# Design review: a minibinder for the *Zophobas morio* DUF3421 domain-containing protein

Target sequence: MTSPICLYRWVDACITDEKIPDTAFQIGTNVHGHAIYVGRAYFEDALCPIQVIPAQKRAYLGQNGKEYAVEKFEILCLNQFKWVPSHDGVVLPGALPGGRNKVGVPTFVGRVFAEGSCVVGTIHPRYEVCFYPHKGKSLETNKHEALLCLFYEE

Starting binder sequence: MSEVDRYARMQRALLEVLRLIEAGREDEAAALMREHGVSIEDYRLHSMQFIDEEQELLEELFERQ

Predicted structure:
């Protein structure tokens, strides 16, 4: 008898580290070909997904209409996954928990393509949107992808 | 209708059911749940987005059925 499990880890990291974990999950690249990774960090009592770009030595999130830089965070390590087209903050079975708001309501990891760049998003089912940082601002969209952590049988 | 659209409809229905429960309108919440054909299996597929207290409220409503 097999029990499917979803394997992922959040690993402590700092933007000044010379090396990220070998198993760090890359969501894509920006327009310059720089690898983009998923992280998370506490910000104003919420746990927020963040965008980590080691080649630029930047990690940041979008909130309150603005981008905010962070120096210490957790980076997502994930082996088995699927991006699924979604909309209006909808999550599907297997959605990877990405964080929570100030009162503990869960949020989920999303992906948004904006002007040719791949961007880490935060899916808020309660608000029916996905938030993402772009060009110094925090924007929202009703079209996005959801990250599913794939189960596999042993 | 796409699979995502089906999840969207169930998600919205569950959110409205929860709002009615929280307003003390449990009979209306149960009626809405029946109107949309929300099964316990549908709820379980969506439960990860609710906090423990909300899960308890929704699950209690299913037990009344």
């Amino acid at each position: 008898m097999t029990s499917p499990i979803c394997l992922y880890r959040w690993v402590d990291a700092c933007i000044t580290d010379e090396k990220i974990p070998d198993t760090a999950f890359q969501i894509g690249t920006n327009v310059h070909g720089h690898a983009i990774y998923v992280g998370r960090a506490y910000f104003e009592d919420a746990l927020c997904p963040i965008q980590v770009i080691p080649a630029q030595k930047r990690a940041y999130l979008g909130q309150n209409g603005k981008e905010y830089a962070v120096e210490k965070f957790e980076i997502l390590c994930l082996n088995q996954f699927k991006w699924v087209p979604s909309h209006d903050g909808v999550v599907l079975p297997g959605a990877l928990p990405g964080g929570r708001n100030k009162v503990g309501v869960p949020t989920f990891v999303g992906r948004v393509f904006a002007e040719g760049s791949c961007v880490v998003g935060t899916i808020h089912p309660r608000y029916e949107v996905c938030f993402y940082p772009h060009k110094g601002k925090s924007l929202e969209t009703n079209k996005h992808e959801a990250l599913l952590c794939l189960f596999y049988e042993e | 209708m796409s699979e995502v659209d089906r999840y969207a409809r169930m998600q919205r229905a569950l959110l409205e059911v929860l709002r009615l429960i929280e307003a003390g309108r449990e009979d209306e919440a149960a009626a809405l749940m029946r109107e949309h054909g929300v099964s316990i299996e549908d709820y379980r597929l969506h439960s990860m987005q609710f906090i423990d207290e909300e899960q308890e409220l929704l699950e209690e409503l299913f037990e009344r059925q």

All structures and binding effects here were predicted by computation, with no experimental measurements.

## Round 1

The edit Ile51→Tyr replaced a binder loop residue that rested against target Val105. The variant was predicted to bind worse than the parent, the best design so far. Tyrosine reached both Gly104 and Val105 on the target, and binder Ala8 gained contact with target Val90, so the contacts did not explain the decline.

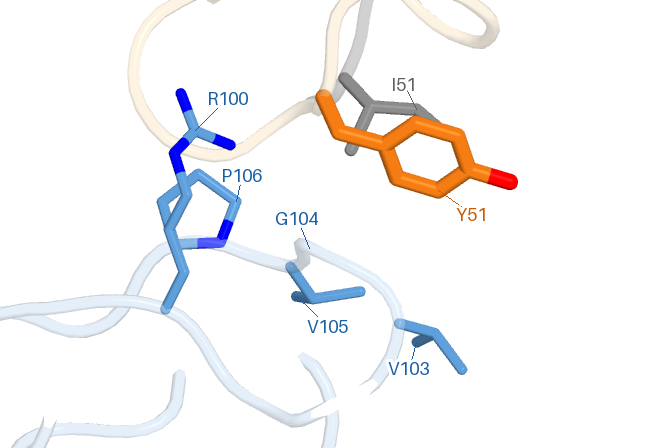
Ile51→Tyr near target Gly104 and Val105, with the old side chain in gray, the new one in orange and target residues in blue. Each close-up shows one of several predicted models, with close polar atoms joined by dashes; the discussion ignores those that don't recur across predictions.

## Round 2

Ala8→Tyr/Leu45→Trp/Glu54→Gln altered three helices. Ala8 had grazed target His87 and Val90, Leu45 had leaned on target Pro93, and Glu54 had formed a salt bridge with target Arg126. This design scored far below the parent and could not be placed reliably on the target. Added bulk or the lost charge pair could have been responsible.

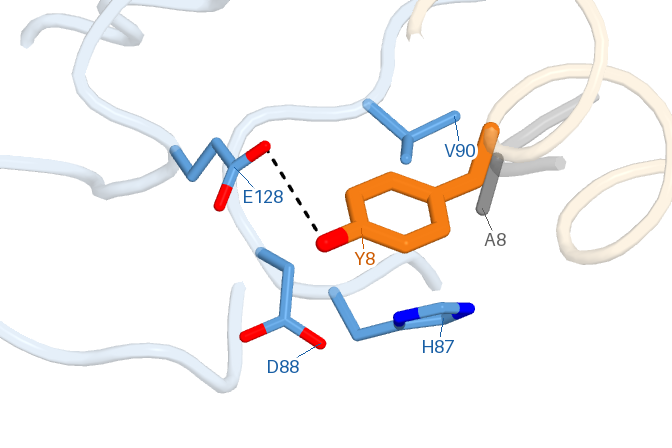
Ala8→Tyr with target His87, Asp88, Val90 and Glu128.

## Round 3

Tyr7→Met changed a first-helix residue lying against target Leu92 and Pro93. The result scored about level with the parent, which was retained. Methionine covered the same two residues, suggesting that this patch needed nonpolar contact more than an aromatic ring.

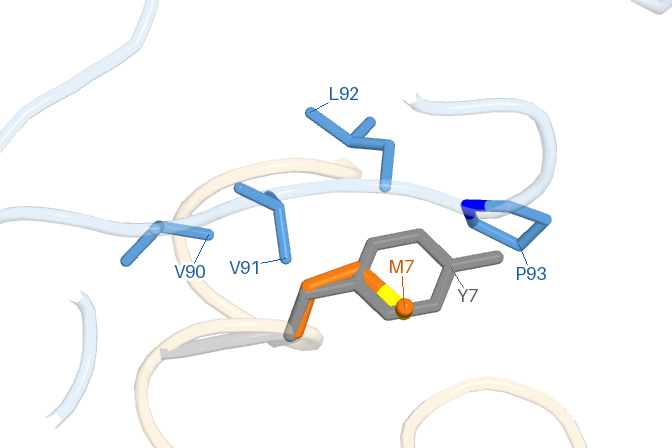
Tyr7→Met beside target Leu92 and Pro93.

## Round 4

Val4→Gly/Asp5→Tyr/Leu15→Phe lay entirely in the first helix. Val4 had contacted target Ser86, His87 and Val90, Asp5 had hydrogen-bonded to target His87, and Leu15 had rested on target Arg126. The combination was predicted to weaken binding, and its position on the target was uncertain. Glycine removes packing surface and tends to loosen helices, but its effect was not separated from the others.

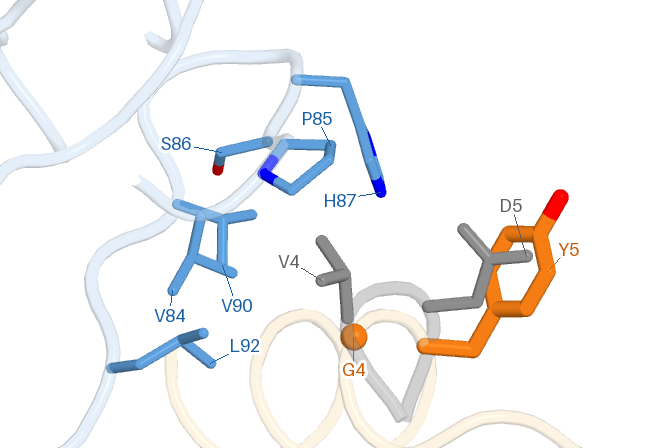
Val4→Gly/Asp5→Tyr near target Ser86, His87 and Val90.

## Round 5

In Leu15→Val/Phe50→Leu/Ile51→Val, the old helix residue Leu15 had pressed against target Arg126, while loop residues Phe50 and Ile51 had brushed that arginine and contacted target Val105, respectively. The variant was inferior by the score. Val15 only skimmed target Arg126, Leu50 grazed target Pro106, and Val51 met target Gly104 and Val105. Smaller side chains may have left the arginine too thinly covered.

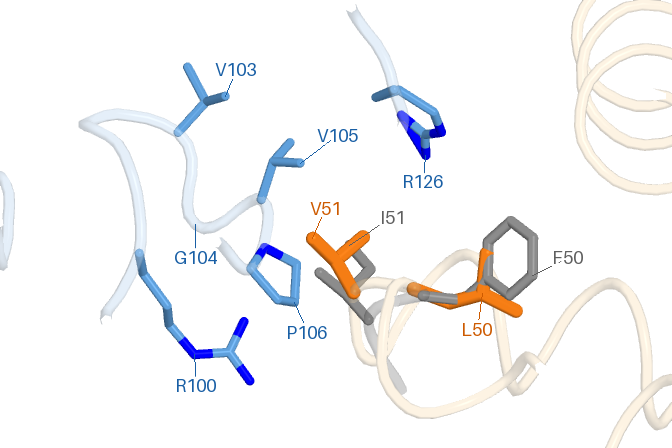
Ile51→Val/Phe50→Leu with target Gly104, Val105, Pro106 and Arg126.

## Round 6

His46→Leu replaced a loop residue with no consistent target contact. The design was predicted to bind better and became the parent. Leucine itself only brushed target Val91 and Pro93, but binder Ala8 gained contact with target Val90, binder Met48 reached target Ala95, and binder Gln11 hydrogen-bonded to the backbone of target Gly89. A nonpolar residue beside this nonpolar target loop may have helped the whole binder settle.

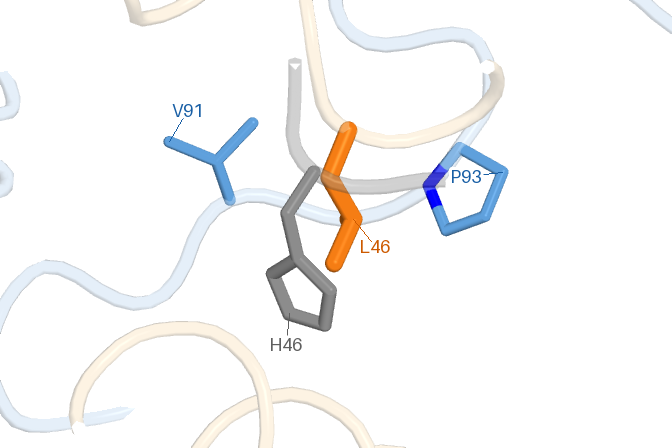
His46→Leu beside target Val91 and Pro93.

## Round 7

Gln11→Tyr/Arg25→Asn/Phe62→Leu included one interface residue: Gln11, in the first helix, had hydrogen-bonded to the backbone of target Gly89 and Val91. Loop residue Arg25 and fourth-helix Phe62 had no steady target contacts. The variant was a much poorer predicted binder, with no dependable bound arrangement. Losing the glutamine amide was a plausible cause, although the other edits might have disturbed the fold.

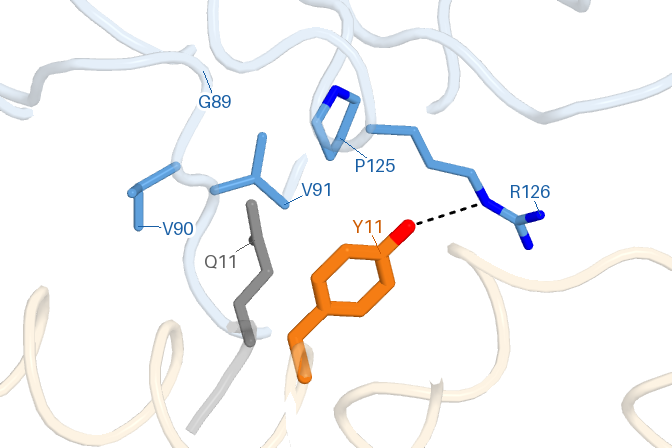
Gln11→Tyr near target Gly89, Val90 and Val91.

## Round 8

Gln11→Glu/Gln49→Lys put charges in place of the glutamine bonded to the target backbone and a loop glutamine lying against target Phe108 and Pro125. The pair was predicted to weaken binding greatly, and the model found no convincing placement. Glutamate cannot normally donate a hydrogen bond to a backbone carbonyl, and lysine may have been costly to bury against nonpolar rings.

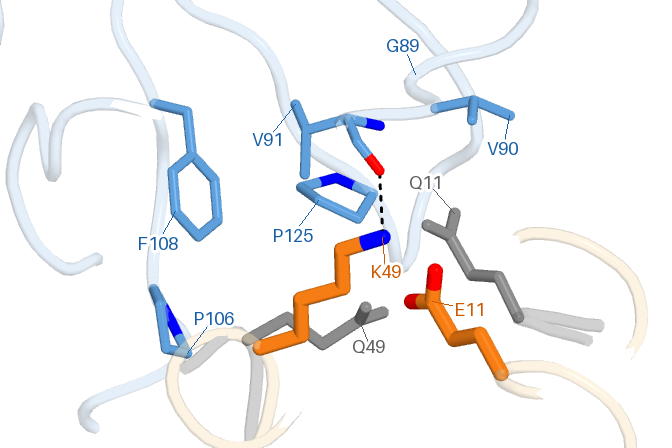
Gln49→Lys/Gln11→Glu with target Gly89, Val91, Phe108 and Pro125.

## Round 9

Ala8→Glu/Leu46→Tyr changed the alanine against target Val90 and the leucine skimming target Val91 and Pro93. The design scored below the parent. Tyr46 contacted target Val91, Leu92 and Pro93 and hydrogen-bonded to the Val91 backbone, but binder Gln11 lost both backbone bonds. Glu8 kept its contact while approaching the like-charged target Asp88. Repulsion and the lost bonds may have outweighed the gains.

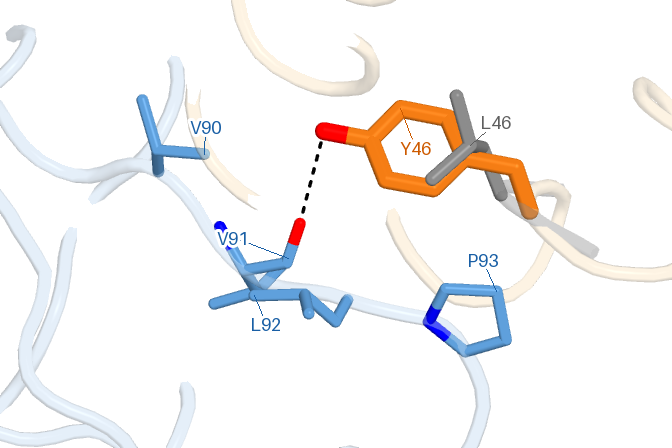
Leu46→Tyr beside target Val91, Leu92 and Pro93.

## Round 10

Val4→Ala/Leu45→Tyr edited the valine that sat against target His87, Val90 and Leu92 and the third-helix leucine on target Pro93. By the score, the result was far inferior. Ala4 made only glancing contacts, while Tyr45 reached nothing beyond the same proline. Binder Gln11 lost its bond to target Gly89, and binder Met48 left target Val91 and Ala95. Shrinking one contact while enlarging another may have shifted the binder.

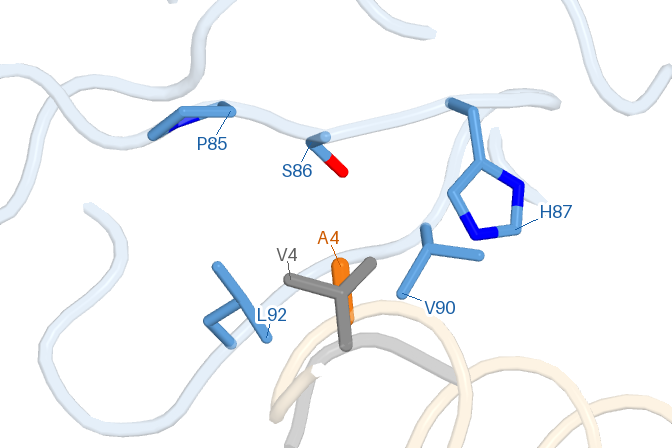
Val4→Ala near target His87, Val90 and Leu92.

## Round 11

Arg12→Lys/Gln49→Phe/Glu54→Gly involved both of the parent's salt bridges, from binder Arg12 to target Glu128 and from binder Glu54 to target Arg126, along with the glutamine on target Phe108 and Pro125. The variant was predicted to bind far worse, and no trustworthy complex emerged. Glycine removed a charge partner and may have destabilized the fourth helix, so the round said little about phenylalanine alone.

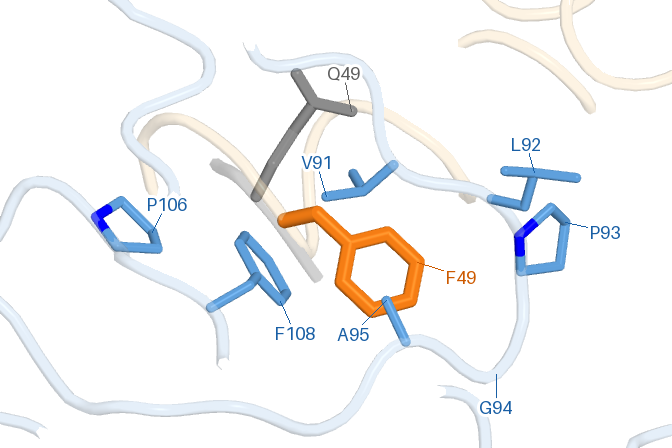
Gln49→Phe near target Ala95, Pro106 and Phe108.

## Round 12

Leu15→Glu put an acid where leucine had rested on target Arg126. It scored far below the parent. Glu15 formed a salt bridge with that arginine but also came close to target Glu128, and binder Gln11 lost both backbone bonds. The neighboring negative charge and the disturbed hydrogen bonding probably cost more than the bridge returned.

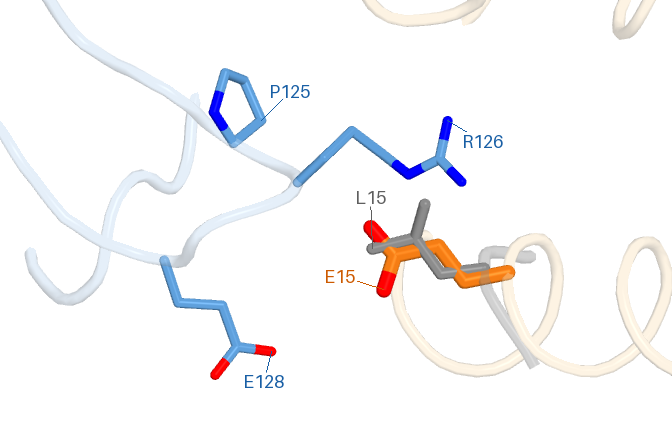
Leu15→Glu with target Pro125, Arg126 and Glu128.

## Round 13

Val4→Met/Leu45→Phe/Ile51→Leu exchanged three hydrophobic residues. Val4 had touched target His87, Val90 and Leu92, Leu45 target Pro93, and Ile51 target Val105. The combination was a far poorer predicted binder. Each replacement touched more of the target, yet binder Asp5 lost its hydrogen bond to target His87 and binder Met48 traded target Val91 and Ala95 for Pro97. The new shapes may have displaced better-fitting contacts.

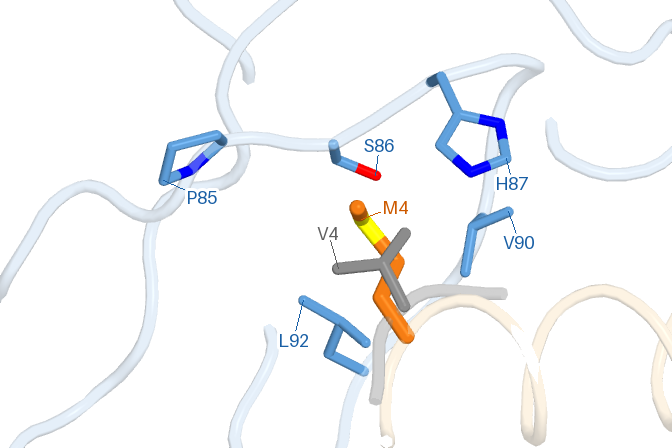
Val4→Met near target Ser86, His87, Val90 and Leu92.

## Round 14

Tyr7→Asp/Ala8→Val/Leu45→Phe changed residues facing one target loop: Tyr7 had lain on its Leu92 and Pro93, Ala8 on its Val90, and Leu45 on its Pro93. These edits were predicted to weaken binding sharply, leaving the binder's placement unresolved. Unlike the methionine tried earlier, aspartate brought a charge to a nonpolar patch, though crowding from the other edits could also have contributed.

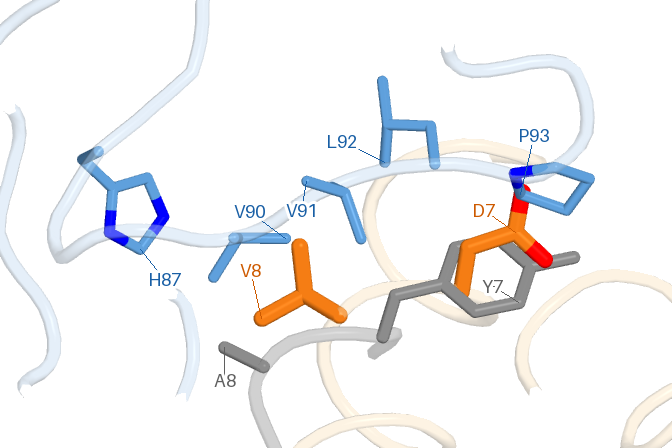
Tyr7→Asp/Ala8→Val with target Val90, Leu92 and Pro93.

## Round 15

Leu15→Asn/Ser47→Pro/Gln49→Tyr replaced the leucine on target Arg126, a loop serine without steady target contact, and the glutamine on target Phe108 and Pro125. The design was superior by the score and became the parent.

Asn15 kept contact with target Arg126 and hydrogen-bonded to target Glu128 and the backbone of target Pro125. Pro47 nestled against target Val91, Leu92, Pro93, Ala95 and Phe108, while Tyr49 spanned target Phe108, Pro125 and Arg126. Binder Arg12 lost its salt bridge, and binder Leu45 left target Pro93. A neutral amide probably suited the mixed charges, and the two rings the nonpolar surface, but no edit was tested alone.

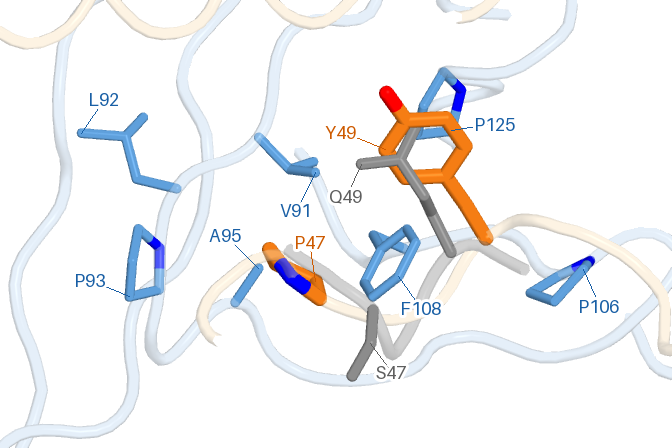
Gln49→Tyr/Ser47→Pro with target Val91, Leu92, Pro93, Ala95, Phe108 and Pro125.

## Round 16

Leu32→Val changed a second-helix residue with no consistent target contact. The variant was predicted to bind worse. Valine made no steady contact either, so the interface offered no explanation. Its smaller size and lower helix preference may have affected the binder's fold.

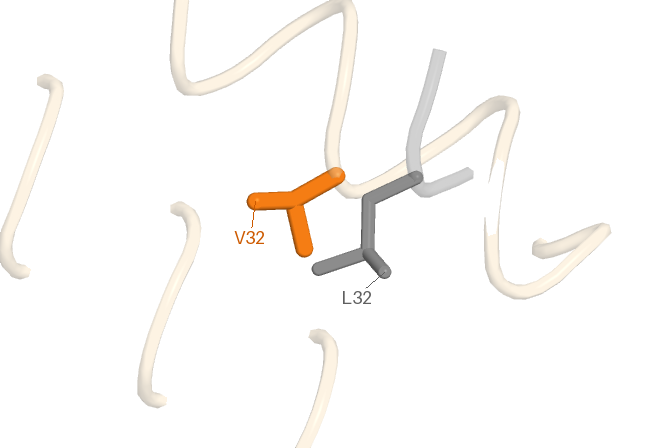
Leu32→Val, with no target residue close enough to be drawn.

## Round 17

Ala8→Leu enlarged the residue facing target Val90. The design was much inferior by the score. Leucine kept that contact, and binder Arg12 regained its bridge to target Glu128, but binder Pro47 lost target Val91 and Leu92, and binder Val4 also left target Leu92. The larger side chain may have acted as a wedge.

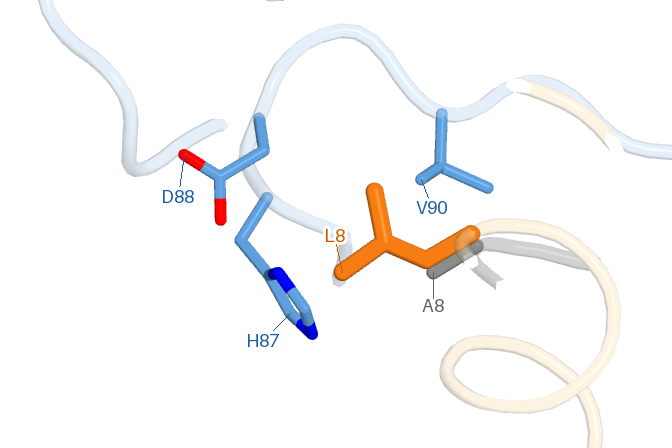
Ala8→Leu near target His87, Asp88 and Val90.

## Round 18

Glu3→Leu/Met33→Leu replaced a first-helix glutamate lying against target Leu92 and a second-helix methionine without steady target contact. The variant scored above the parent and took its place. Leu3 only grazed target Leu92, and Leu33 stayed out of the interface, so the contacts did not explain the gain. Removing a charge beside a nonpolar residue, or steadying the fold, might have helped.

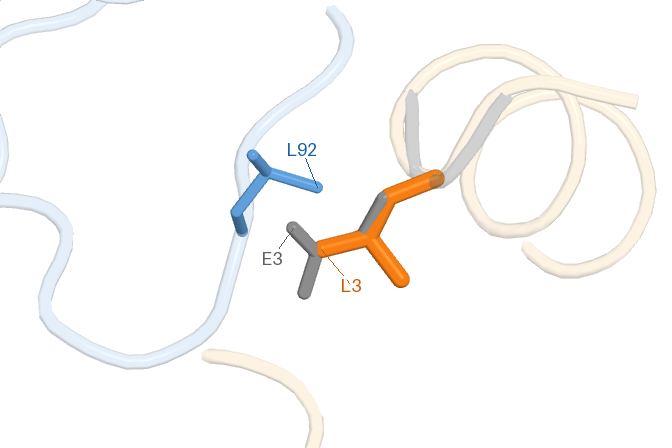
Glu3→Leu beside target Leu92.

## Round 19

Ala8→Ile placed a branched side chain where alanine met target Val90. It was predicted to bind far worse, and the parent was kept. Isoleucine touched target His87 and Val90, and binder Arg12 gained a salt bridge with target Asp88. Those gains did not account for the result, but the single leucine and isoleucine edits together suggested little room at position 8.

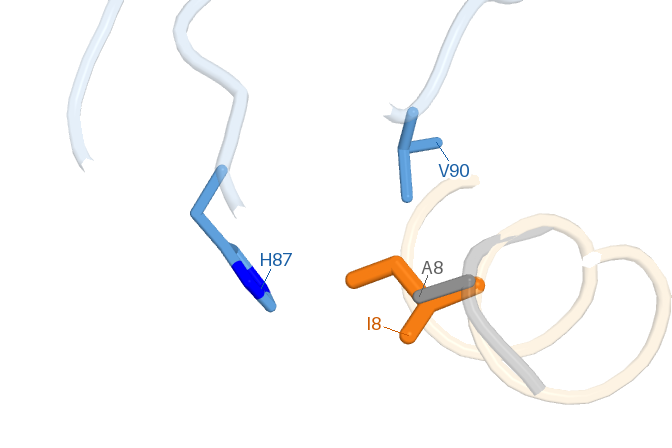
Ala8→Ile with target His87 and Val90.

## The best design

The design from round 18 was the best overall. It carried Glu3→Leu/Leu15→Asn/Met33→Leu/His46→Leu/Ser47→Pro/Gln49→Tyr, scored far above the starting binder and had a confidently predicted interface.

Final binder sequence: MSLVDRYARMQRALNEVLRLIEAGREDEAAALLREHGVSIEDYRLLPMYFIDEEQELLEELFERQ

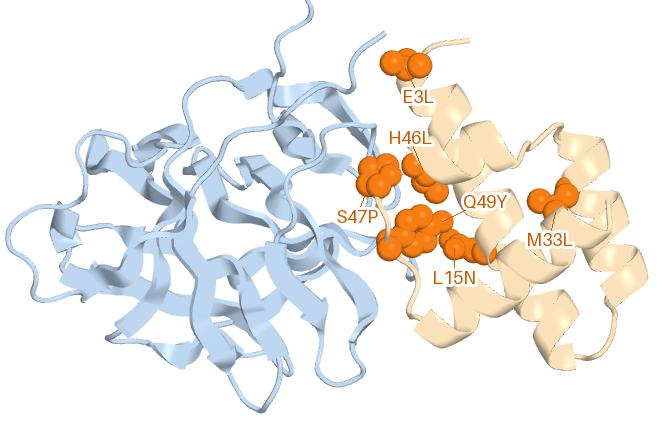
The whole final complex, with the target in pale blue, the binder in pale orange and side chains that differ from the start as orange spheres.

## What this target wants from a binder

The predictions favored close, nonpolar coverage of the target surface from Val90 to Ala95 and at Phe108. Binder Val4, Tyr7, Ala8 and Pro47 supplied it, with Leu46 beneficial nearby. Position 7 also accepted methionine, whereas every design with a larger residue at position 8 fared worse. Binder Ile51 covered target Gly104 and Val105, and no design replacing it improved.

Around target Pro125, Arg126 and Glu128, the favored design combined neutral Asn15 and aromatic Tyr49, although their advantage was seen only together with Pro47. Binder Leu18 and Phe50 also lay against the target arginine, and Glu54 paired with its charge. Binder Asp5 and Gln11 provided hydrogen bonds to target His87 and the target Val91 backbone, respectively.

The predictions most clearly disfavored bulk at binder position 8, an acid at 15, tyrosine at 51 and valine at 32. Evidence from combined edits also argued against shrinking Val4, replacing Gln11 or Glu54, putting aromatic rings at 45, or placing charges against the nonpolar patch. Extra contacts alone were a poor guide, since several variants gained them and still scored below their parent.